# Substitutions at the interface of a minibinder and a YubB protein

The target is a YubB ferredoxin-like domain-containing protein.

Target sequence: MPNWVEGVVKFRGKYNDLKKFLEEELIEVDMDYTQNPIQSIISNNVTVDEYGDVQGISSSNTWFKTFDRAYIDTEWSCSIYETDDDDNDKFFCANVKSAWDLPIDEIVEVANLYHIDVKGYMFESGMCFERDFEVDRNGNIIKNLDIKHDDYDWDSINPLLGG

Starting minibinder: SESRKRLVRRLLRKVFPDSEEAQEALLDYVVERAARKGLSHEQIYDILEEIYKFAKRHGMSYEEIFDLVLAVFN

The predicted pose of the binder on its target:
Amino acid sequence: MPNWVEGVVKFRGKYNDLKKFLEEELIEVDMDYTQNPIQSIISNNVTVDEYGDVQGISSSNTWFKTFDRAYIDTEWSCSIYETDDDDNDKFFCANVKSAWDLPIDEIVEVANLYHIDVKGYMFESGMCFERDFEVDRNGNIIKNLDIKHDDYDWDSINPLLGG
Amino acid sequence: SESRKRLVRRLLRKVFPDSEEAQEALLDYVVERAARKGLSHEQIYDILEEIYKFAKRHGMSYEEIFDLVLAVFN
Repeated sequence: MPNWVEGVVKFRGKYNDLKKFLEEELIEVDMDYTQNPIQSIISNNVTVDEYGDVQGISSSNTWFKTFDRAYIDTEWSCSIYETDDDDNDKFFCANVKSAWDLPIDEIVEVANLYHIDVKGYMFESGMCFERDFEVDRNGNIIKNLDIKHDDYDWDSINPLLGG
Repeated sequence: SESRKRLVRRLLRKVFPDSEEAQEALLDYVVERAARKGLSHEQIYDILEEIYKFAKRHGMSYEEIFDLVLAVFN
């Protein structure tokens, strides 16, 4: 059984780039363990409607193609929203769970493939480490931190992700 | 701004999916208080997501959630 890394991953870019990311990268996977994973029923039913709302995400069954072992764990983050720079960039936030880790190489690949910025903060409770990462839409790694915590950080801004 | 209002409207719809009354009652309040506090769109999103997650975890009524939104953005 894997240790799960979980947290918030935010995606930022032009509307059509985010729409393409959501519609092409997210897949529905049948988690029937009696089937070969390669031959599992896989569908690409995720769509972004005219209002920027994302349809077709189902809890724990919607996975990423490029993030090899990651899925979306929430319904809350199912829309493309406007940033403060309304004319250029939009954002999409996801609660993500990934088995063992979310490797920086996969994050860079998504950023390059879809021309979107990717940043996130994730926590793994078994080995008590945090991932704090940011990759820009040109594939440049801005930040890639793997932070181990021996003690709970009482002053943490996000107490759910404190050590 | 109109962009901030669109953001808040969409987020309040997610917090109160079954109460357009609560959505409309809080819209101008949240927009005005967020502007007064200098909150970015991502900060507004993060705050409302935490309210939603807290409310869902604790089984809060819409009246309780409404009061929580008022207190947080005060």

All structures and binding effects described here are computed predictions, not measurements.

## The helix 1 and helix 3 face

The first mutant is Ser3Asp/Leu7Val/Glu42Lys. Against the template, meaning the best design so far, it is predicted to bind much more weakly. In the template, Ser3 rests on target Asp86, Leu7 on target Tyr81, and Glu42 forms a salt bridge with target Lys119. The mutant has no reliable bound position. Like charges at two sites and a shorter side chain at the third could all contribute.

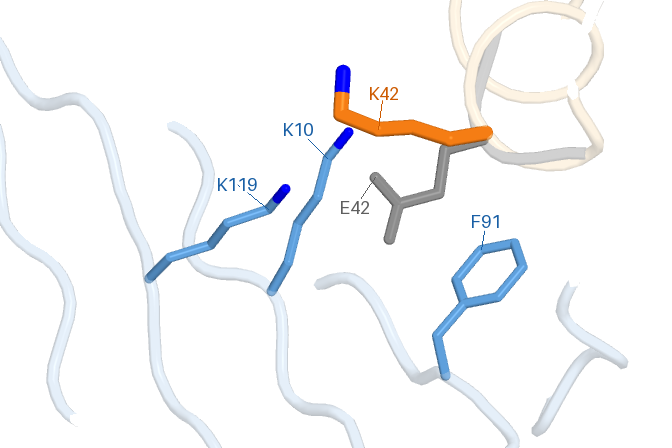
Glu42Lys on the template's pose, with the old side chain gray, the new one orange, and target Lys10, Phe91 and Lys119 blue. These views use one predicted model apiece and draw its polar contacts as dashes; the text counts only contacts that most of the models share.

For Arg10Gln/Leu11Phe/Tyr52Phe, the model expects binding to fall sharply. Binder Arg10 pairs with target Asp53 and hydrogen-bonds to the target backbone at Tyr51, Gly52 and Ile80, while binder Leu11 and Tyr52 lie against target Trp76. Glutamine lacks arginine's charge and reach, but its effect cannot be separated from those of the phenylalanines.

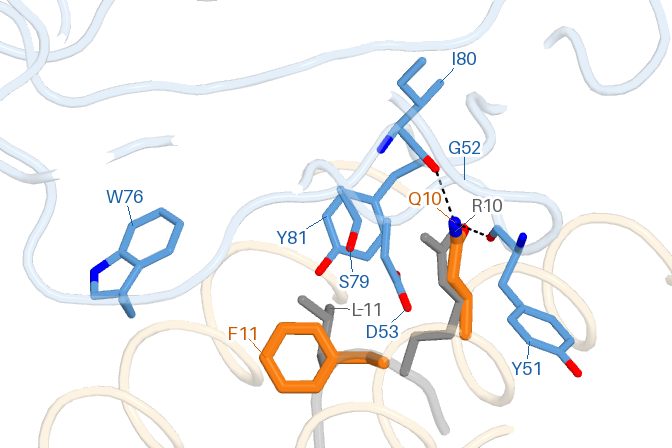
Arg10Gln/Leu11Phe with target Asp53, Trp76 and Tyr81.

The Tyr45Glu substitution severely compromises predicted affinity. Binder Tyr45 nestles among target Trp76, Tyr81, Phe91 and Cys93 and hydrogen-bonds to target Trp76 and Ser77. Glutamate probably fares badly because it replaces a broad ring with a charge that is costly to bury among nonpolar neighbors.

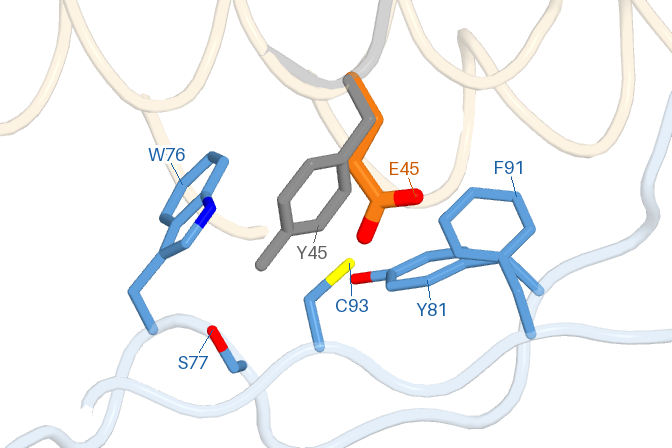
Tyr45Glu on the template's pose, with target Trp76, Tyr81, Phe91 and Cys93.

Arg6Met/Glu49Lys/Tyr52Trp is flagged by the model as probably far looser than the template. Methionine cannot keep the salt bridges from binder Arg6 to target Glu82 and Asp86. Binder Glu49 and Tyr52 both border target Trp76, so the reversed charge and larger ring may add to the cost.

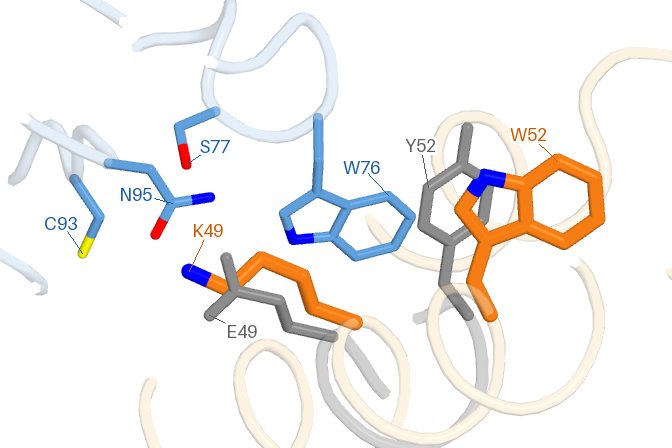
Glu49Lys/Tyr52Trp on the template's pose, with target Trp76 and Asn95.

## The target's acidic loop and its surroundings

Once Ser40Leu is made, the binder is expected to grip far more loosely than the template. Ser40 lies in the binder loop before helix 3 and only grazes target Asp84, so its contacts do not explain the loss. Serine often caps the start of a helix, and leucine may remove such support.

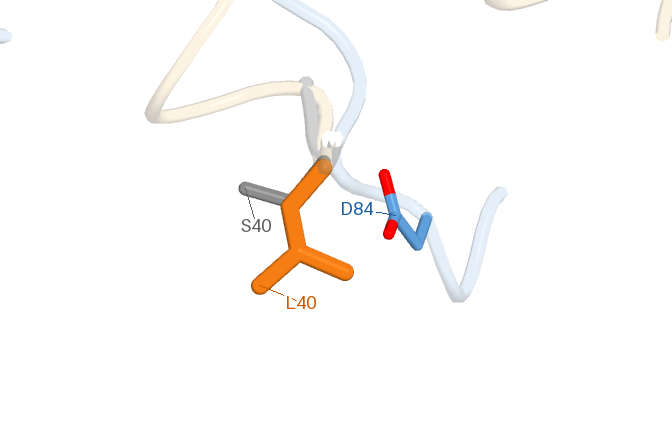
Ser40Leu on the template's pose, with target Asp84.

Set against the template, Arg6Gln is predicted to bind much more weakly. Binder Arg6 reaches from helix 1 to target Glu82 and Asp86. Glutamine can still donate hydrogen bonds, so the result suggests that polarity alone cannot replace a long, positive side chain.

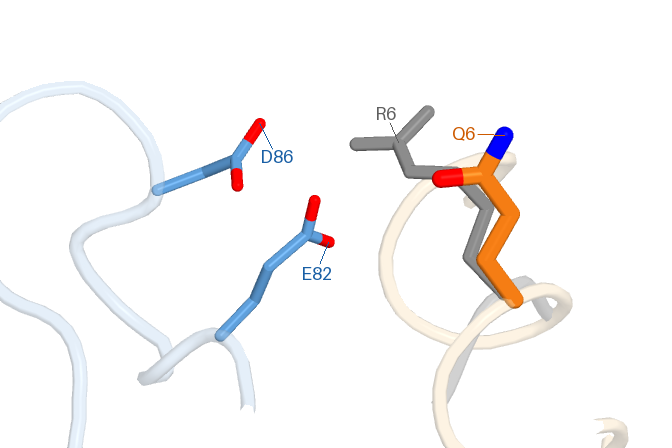
Arg6Gln with target Glu82 and Asp86.

For Leu7Ile/Tyr45Glu/Glu49Lys, the model expects a steep drop in binding. The mutant alters the side chains against target Tyr81 and Trp76 and again removes the binder's Tyr45 ring. Tyr45Glu is damaging enough alone, so little can be concluded about its companions.

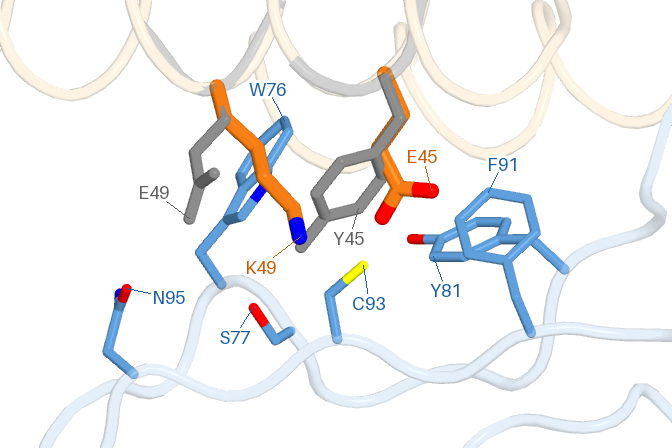
Tyr45Glu/Glu49Lys on the template's pose, with target Trp76, Tyr81 and Asn95.

His41Pro/Tyr45Asp/Asp67Glu greatly reduces predicted affinity. Binder His41 hydrogen-bonds to the backbone of target Glu82 and Thr83, and its own backbone bonds to target Asp84. Proline has no backbone amide hydrogen to donate, and aspartate at binder position 45 probably shares glutamate's drawbacks. Binder Asp67, on helix 4, has no lasting contact with the target.

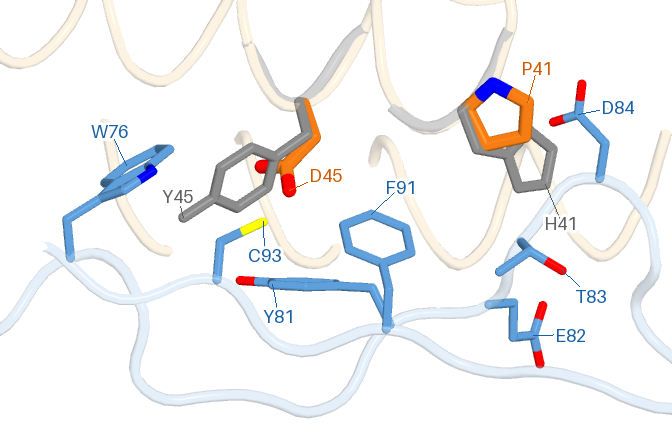
His41Pro/Tyr45Asp on the template's pose, with target Trp76, Glu82, Thr83 and Asp84.

The prediction for Arg6Met alone is probably much looser binding than the template's. Methionine keeps much of arginine's length but cannot pair with target Glu82 or Asp86. Together with the glutamine mutant, this points to the charged tip as the important part of binder Arg6.

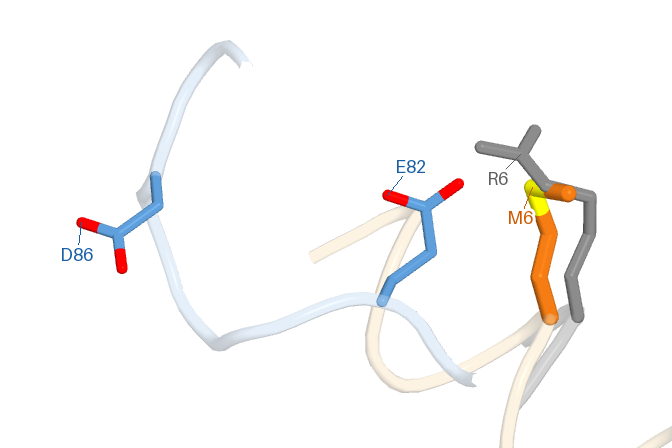
Arg6Met with target Glu82 and Asp86.

## The charged rim

With Arg10Phe/Asp46Gln/Glu49Lys in place, the binder is expected to hold the target far more loosely. Phenylalanine could still lean on target Tyr81, but it cannot reproduce the polar network of binder Arg10. Asp46Gln also removes the charge that pairs with target Lys10, and Glu49Lys changes a neighbor of target Trp76, so the cause may be shared.

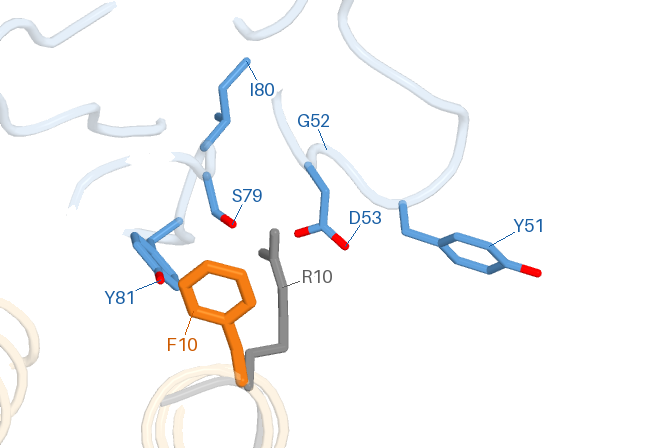
Arg10Phe on the template's pose, with target Tyr51, Asp53 and Tyr81.

Compared with the template, Glu50Asp is predicted to bind more weakly, though by less than the preceding mutants. Binder Glu50 only brushes target Leu160, which leaves the loss unexplained by contacts. Aspartate favors helices less than glutamate does and might unsettle helix 3.

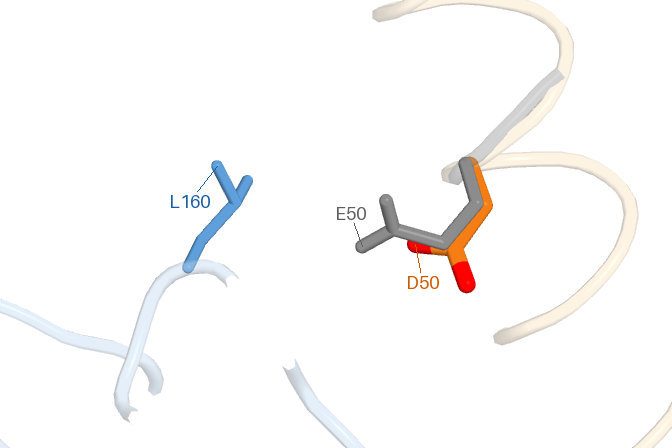
Glu50Asp on the template's pose, with target Leu160.

For Arg6Glu/Lys14Glu/Glu50Asn, the model expects binding to fall a long way. Binder position 6 now brings an acid to where target Glu82 and Asp86 sit. The mutant also loses binder Lys14, which lies across target Trp76 and Tyr81 and hydrogen-bonds to target Ser79. Repulsion is plausible, although none of these substitutions is tested alone.

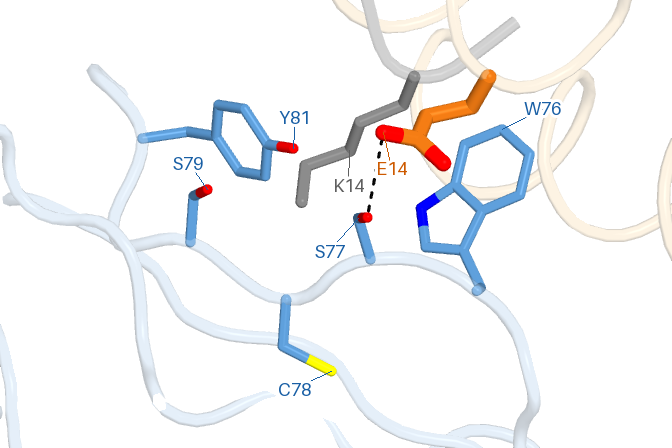
Lys14Glu with target Trp76, Ser79 and Tyr81.

Arg10Met/Glu42Asp/Glu49Lys strongly lowers predicted affinity. Methionine gives up the bridge to target Asp53, the shorter aspartate may fall short of target Lys119, and lysine reverses a charge beside target Trp76. Glu49Lys has always accompanied other suspect changes, so its own effect is unknown.

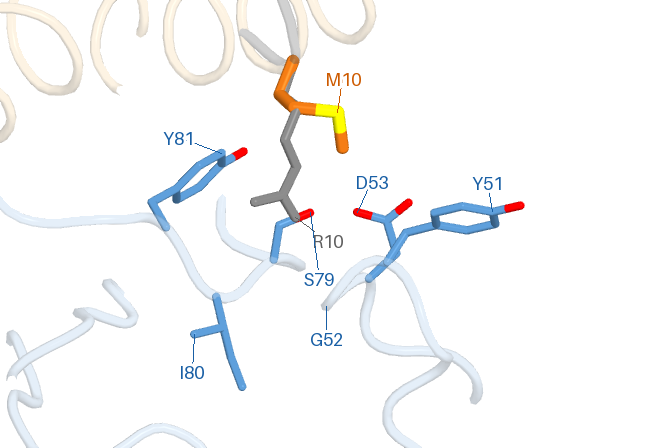
Arg10Met on the template's pose, with target Tyr51, Asp53 and Ile80.

## The aromatic patch and its flanks

Leu11Ile is flagged by the model as probably far tighter than the template. Both side chains contact target Trp76 and Tyr81, and the contact changes lie elsewhere. Binder Arg10 gains a salt bridge to target Glu82 and binder Lys53 a hydrogen bond to target Asn95, while binder His41 loses one to target Asp84. Isoleucine branches nearer the backbone and may subtly reseat the helices. This mutant becomes the template.

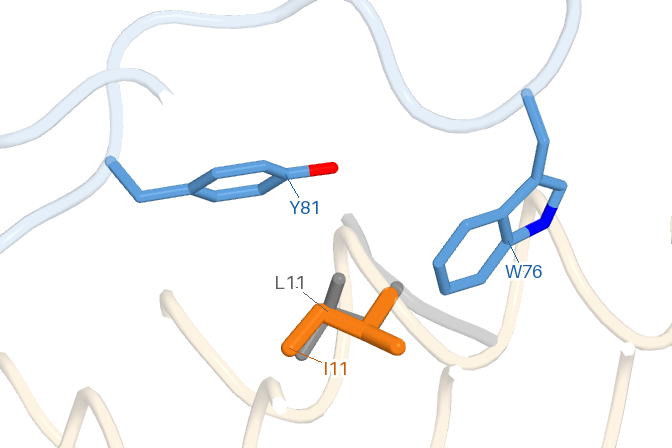
Leu11Ile with target Trp76 and Tyr81.

Once Ile11Leu/His41Asn/Lys53Arg is made, the binder is expected to grip more tightly than that template. The restored leucine still meets target Trp76 and Tyr81. Binder Asn41 no longer presses against target Glu82 but keeps the hydrogen bonds to target Glu82, Thr83 and Asp84. Arginine at binder position 53 trades the bond to target Asn95 for a salt bridge with target Asp73.

Elsewhere, binder Arg4 pairs with target Asp84, binder Arg6 bonds to the backbone of target Tyr51, and binder Leu48 settles on target Trp76. The added salt bridges may explain the gain, but no single substitution can be credited. All three pass into the new template.

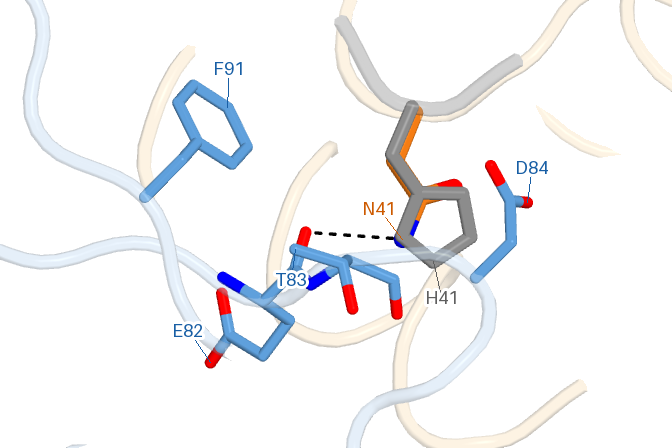
His41Asn with target Glu82, Thr83 and Asp84.

Against this template, Ala22Lys/Asn41Tyr/Tyr52Asn is predicted to bind much more weakly. Tyrosine may be too bulky to copy the hydrogen bonds of binder Asn41 along the target loop. Binder Tyr52 now bonds to target Glu75 and covers target Trp76, a span that asparagine probably cannot match. Binder Ala22, on helix 2, makes no consistent target contact.

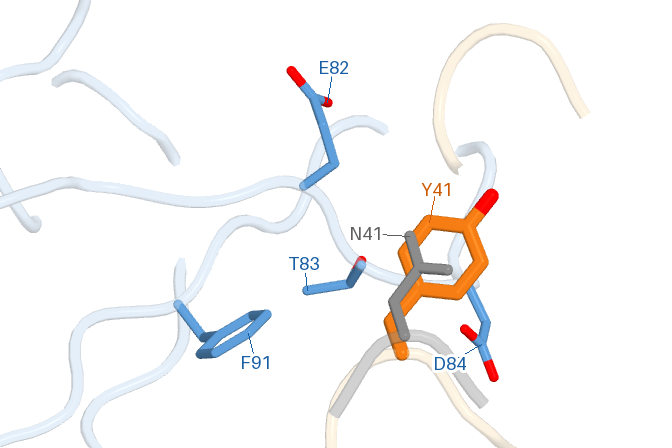
Asn41Tyr with target Glu82, Thr83 and Asp84.

For Leu7Phe/Arg10Lys/Val15Ala, the model expects a large decline in binding. Here the mutant still adopts a defined pose. Binder Phe7 reaches target Phe91 as well as Tyr81, and binder Ala15 still touches target Trp76. Binder Lys10 keeps its links to target Tyr51 and Asp53 but loses those to Ile80 and Glu82, and binder Ser3 and Arg6 shed contacts too. Lysine seems unable to serve as many partners as arginine, though the altered packing may also matter.

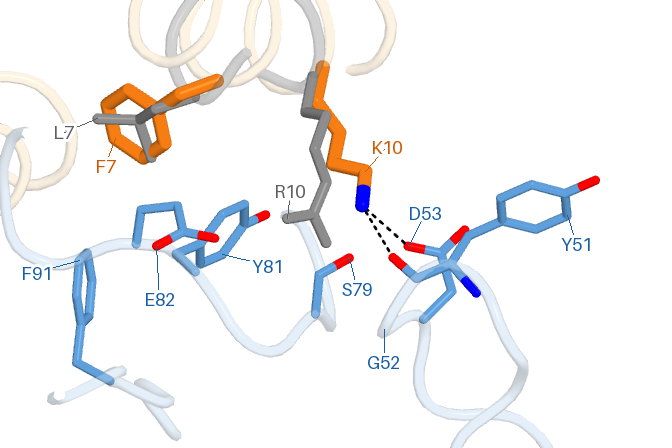
Leu7Phe/Arg10Lys with target Asp53, Tyr81, Glu82 and Phe91.

The Leu11Tyr substitution badly compromises predicted affinity. Binder Leu11 fits against target Trp76 and Tyr81, whereas the mutant cannot be placed with confidence. Since leucine and isoleucine are both accommodated, tyrosine is probably too large or too polar for this spot.

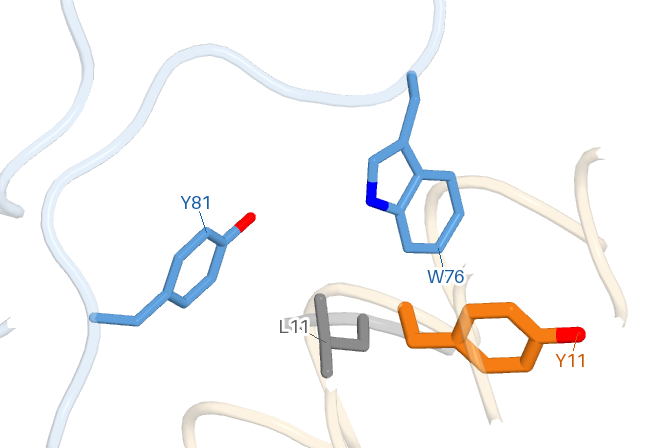
Leu11Tyr on the template's pose, with target Trp76 and Tyr81.

Leu7His/Arg53Asn/Lys56Asn is modelled as probably far looser than the template. Histidine puts a polar ring where leucine meets target Tyr81, and the asparagines remove the salt bridges from binder Arg53 and Lys56 to target Asp73 and Glu75, respectively. Any of these could contribute.

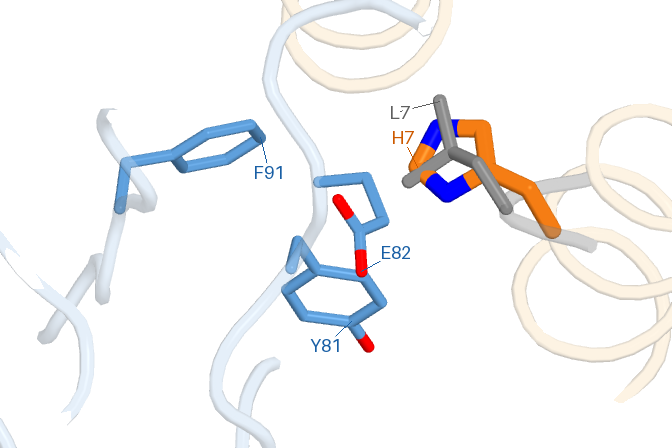
Leu7His with target Tyr81, Glu82 and Phe91.

## The whole interface

The best design differs from the start only by His41Asn/Lys53Arg and is predicted to bind far more tightly than the start does.

Final sequence: SESRKRLVRRLLRKVFPDSEEAQEALLDYVVERAARKGLSNEQIYDILEEIYRFAKRHGMSYEEIFDLVLAVFN

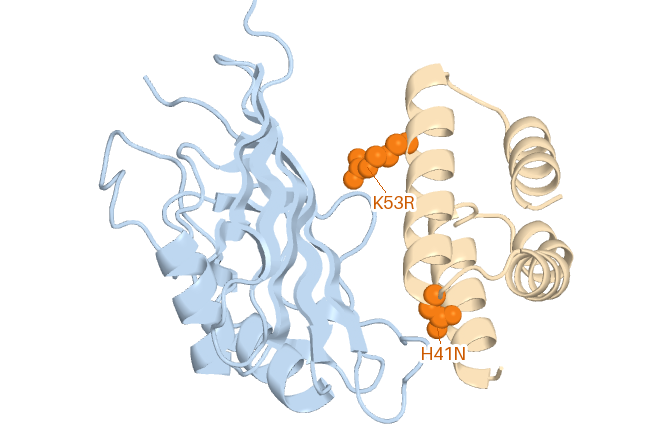
The final complex, with the target pale blue, the binder pale orange and the His41Asn/Lys53Arg side chains as orange spheres.

The predictions favor a binder that covers target Trp76 and Tyr81 with helices 1 and 3. On the binder, this means Tyr45 at the center, leucine or isoleucine at position 11, and supporting contacts from Leu7, Lys14, Val15, Leu48, Glu49 and Tyr52.

Around that patch they favor complementary charges. Binder Arg6 and Arg10 engage target Glu82 and the target backbone, with Arg10 also reaching target Asp53. Binder Arg4, Arg53 and Lys56 meet target Asp84, Asp73 and Glu75, while binder Glu42 and Asp46 meet target Lys119 and Lys10. A compact hydrogen-bonding residue such as asparagine suits binder position 41.

The clearest things to avoid in the binder are a neutral residue at position 6, an acid at 45 and tyrosine at 11. Replacing Arg10 also looks unfavorable, though it is only tested in combination. Ser40Leu and Glu50Asp show that even residues with little target contact can matter to predicted binding.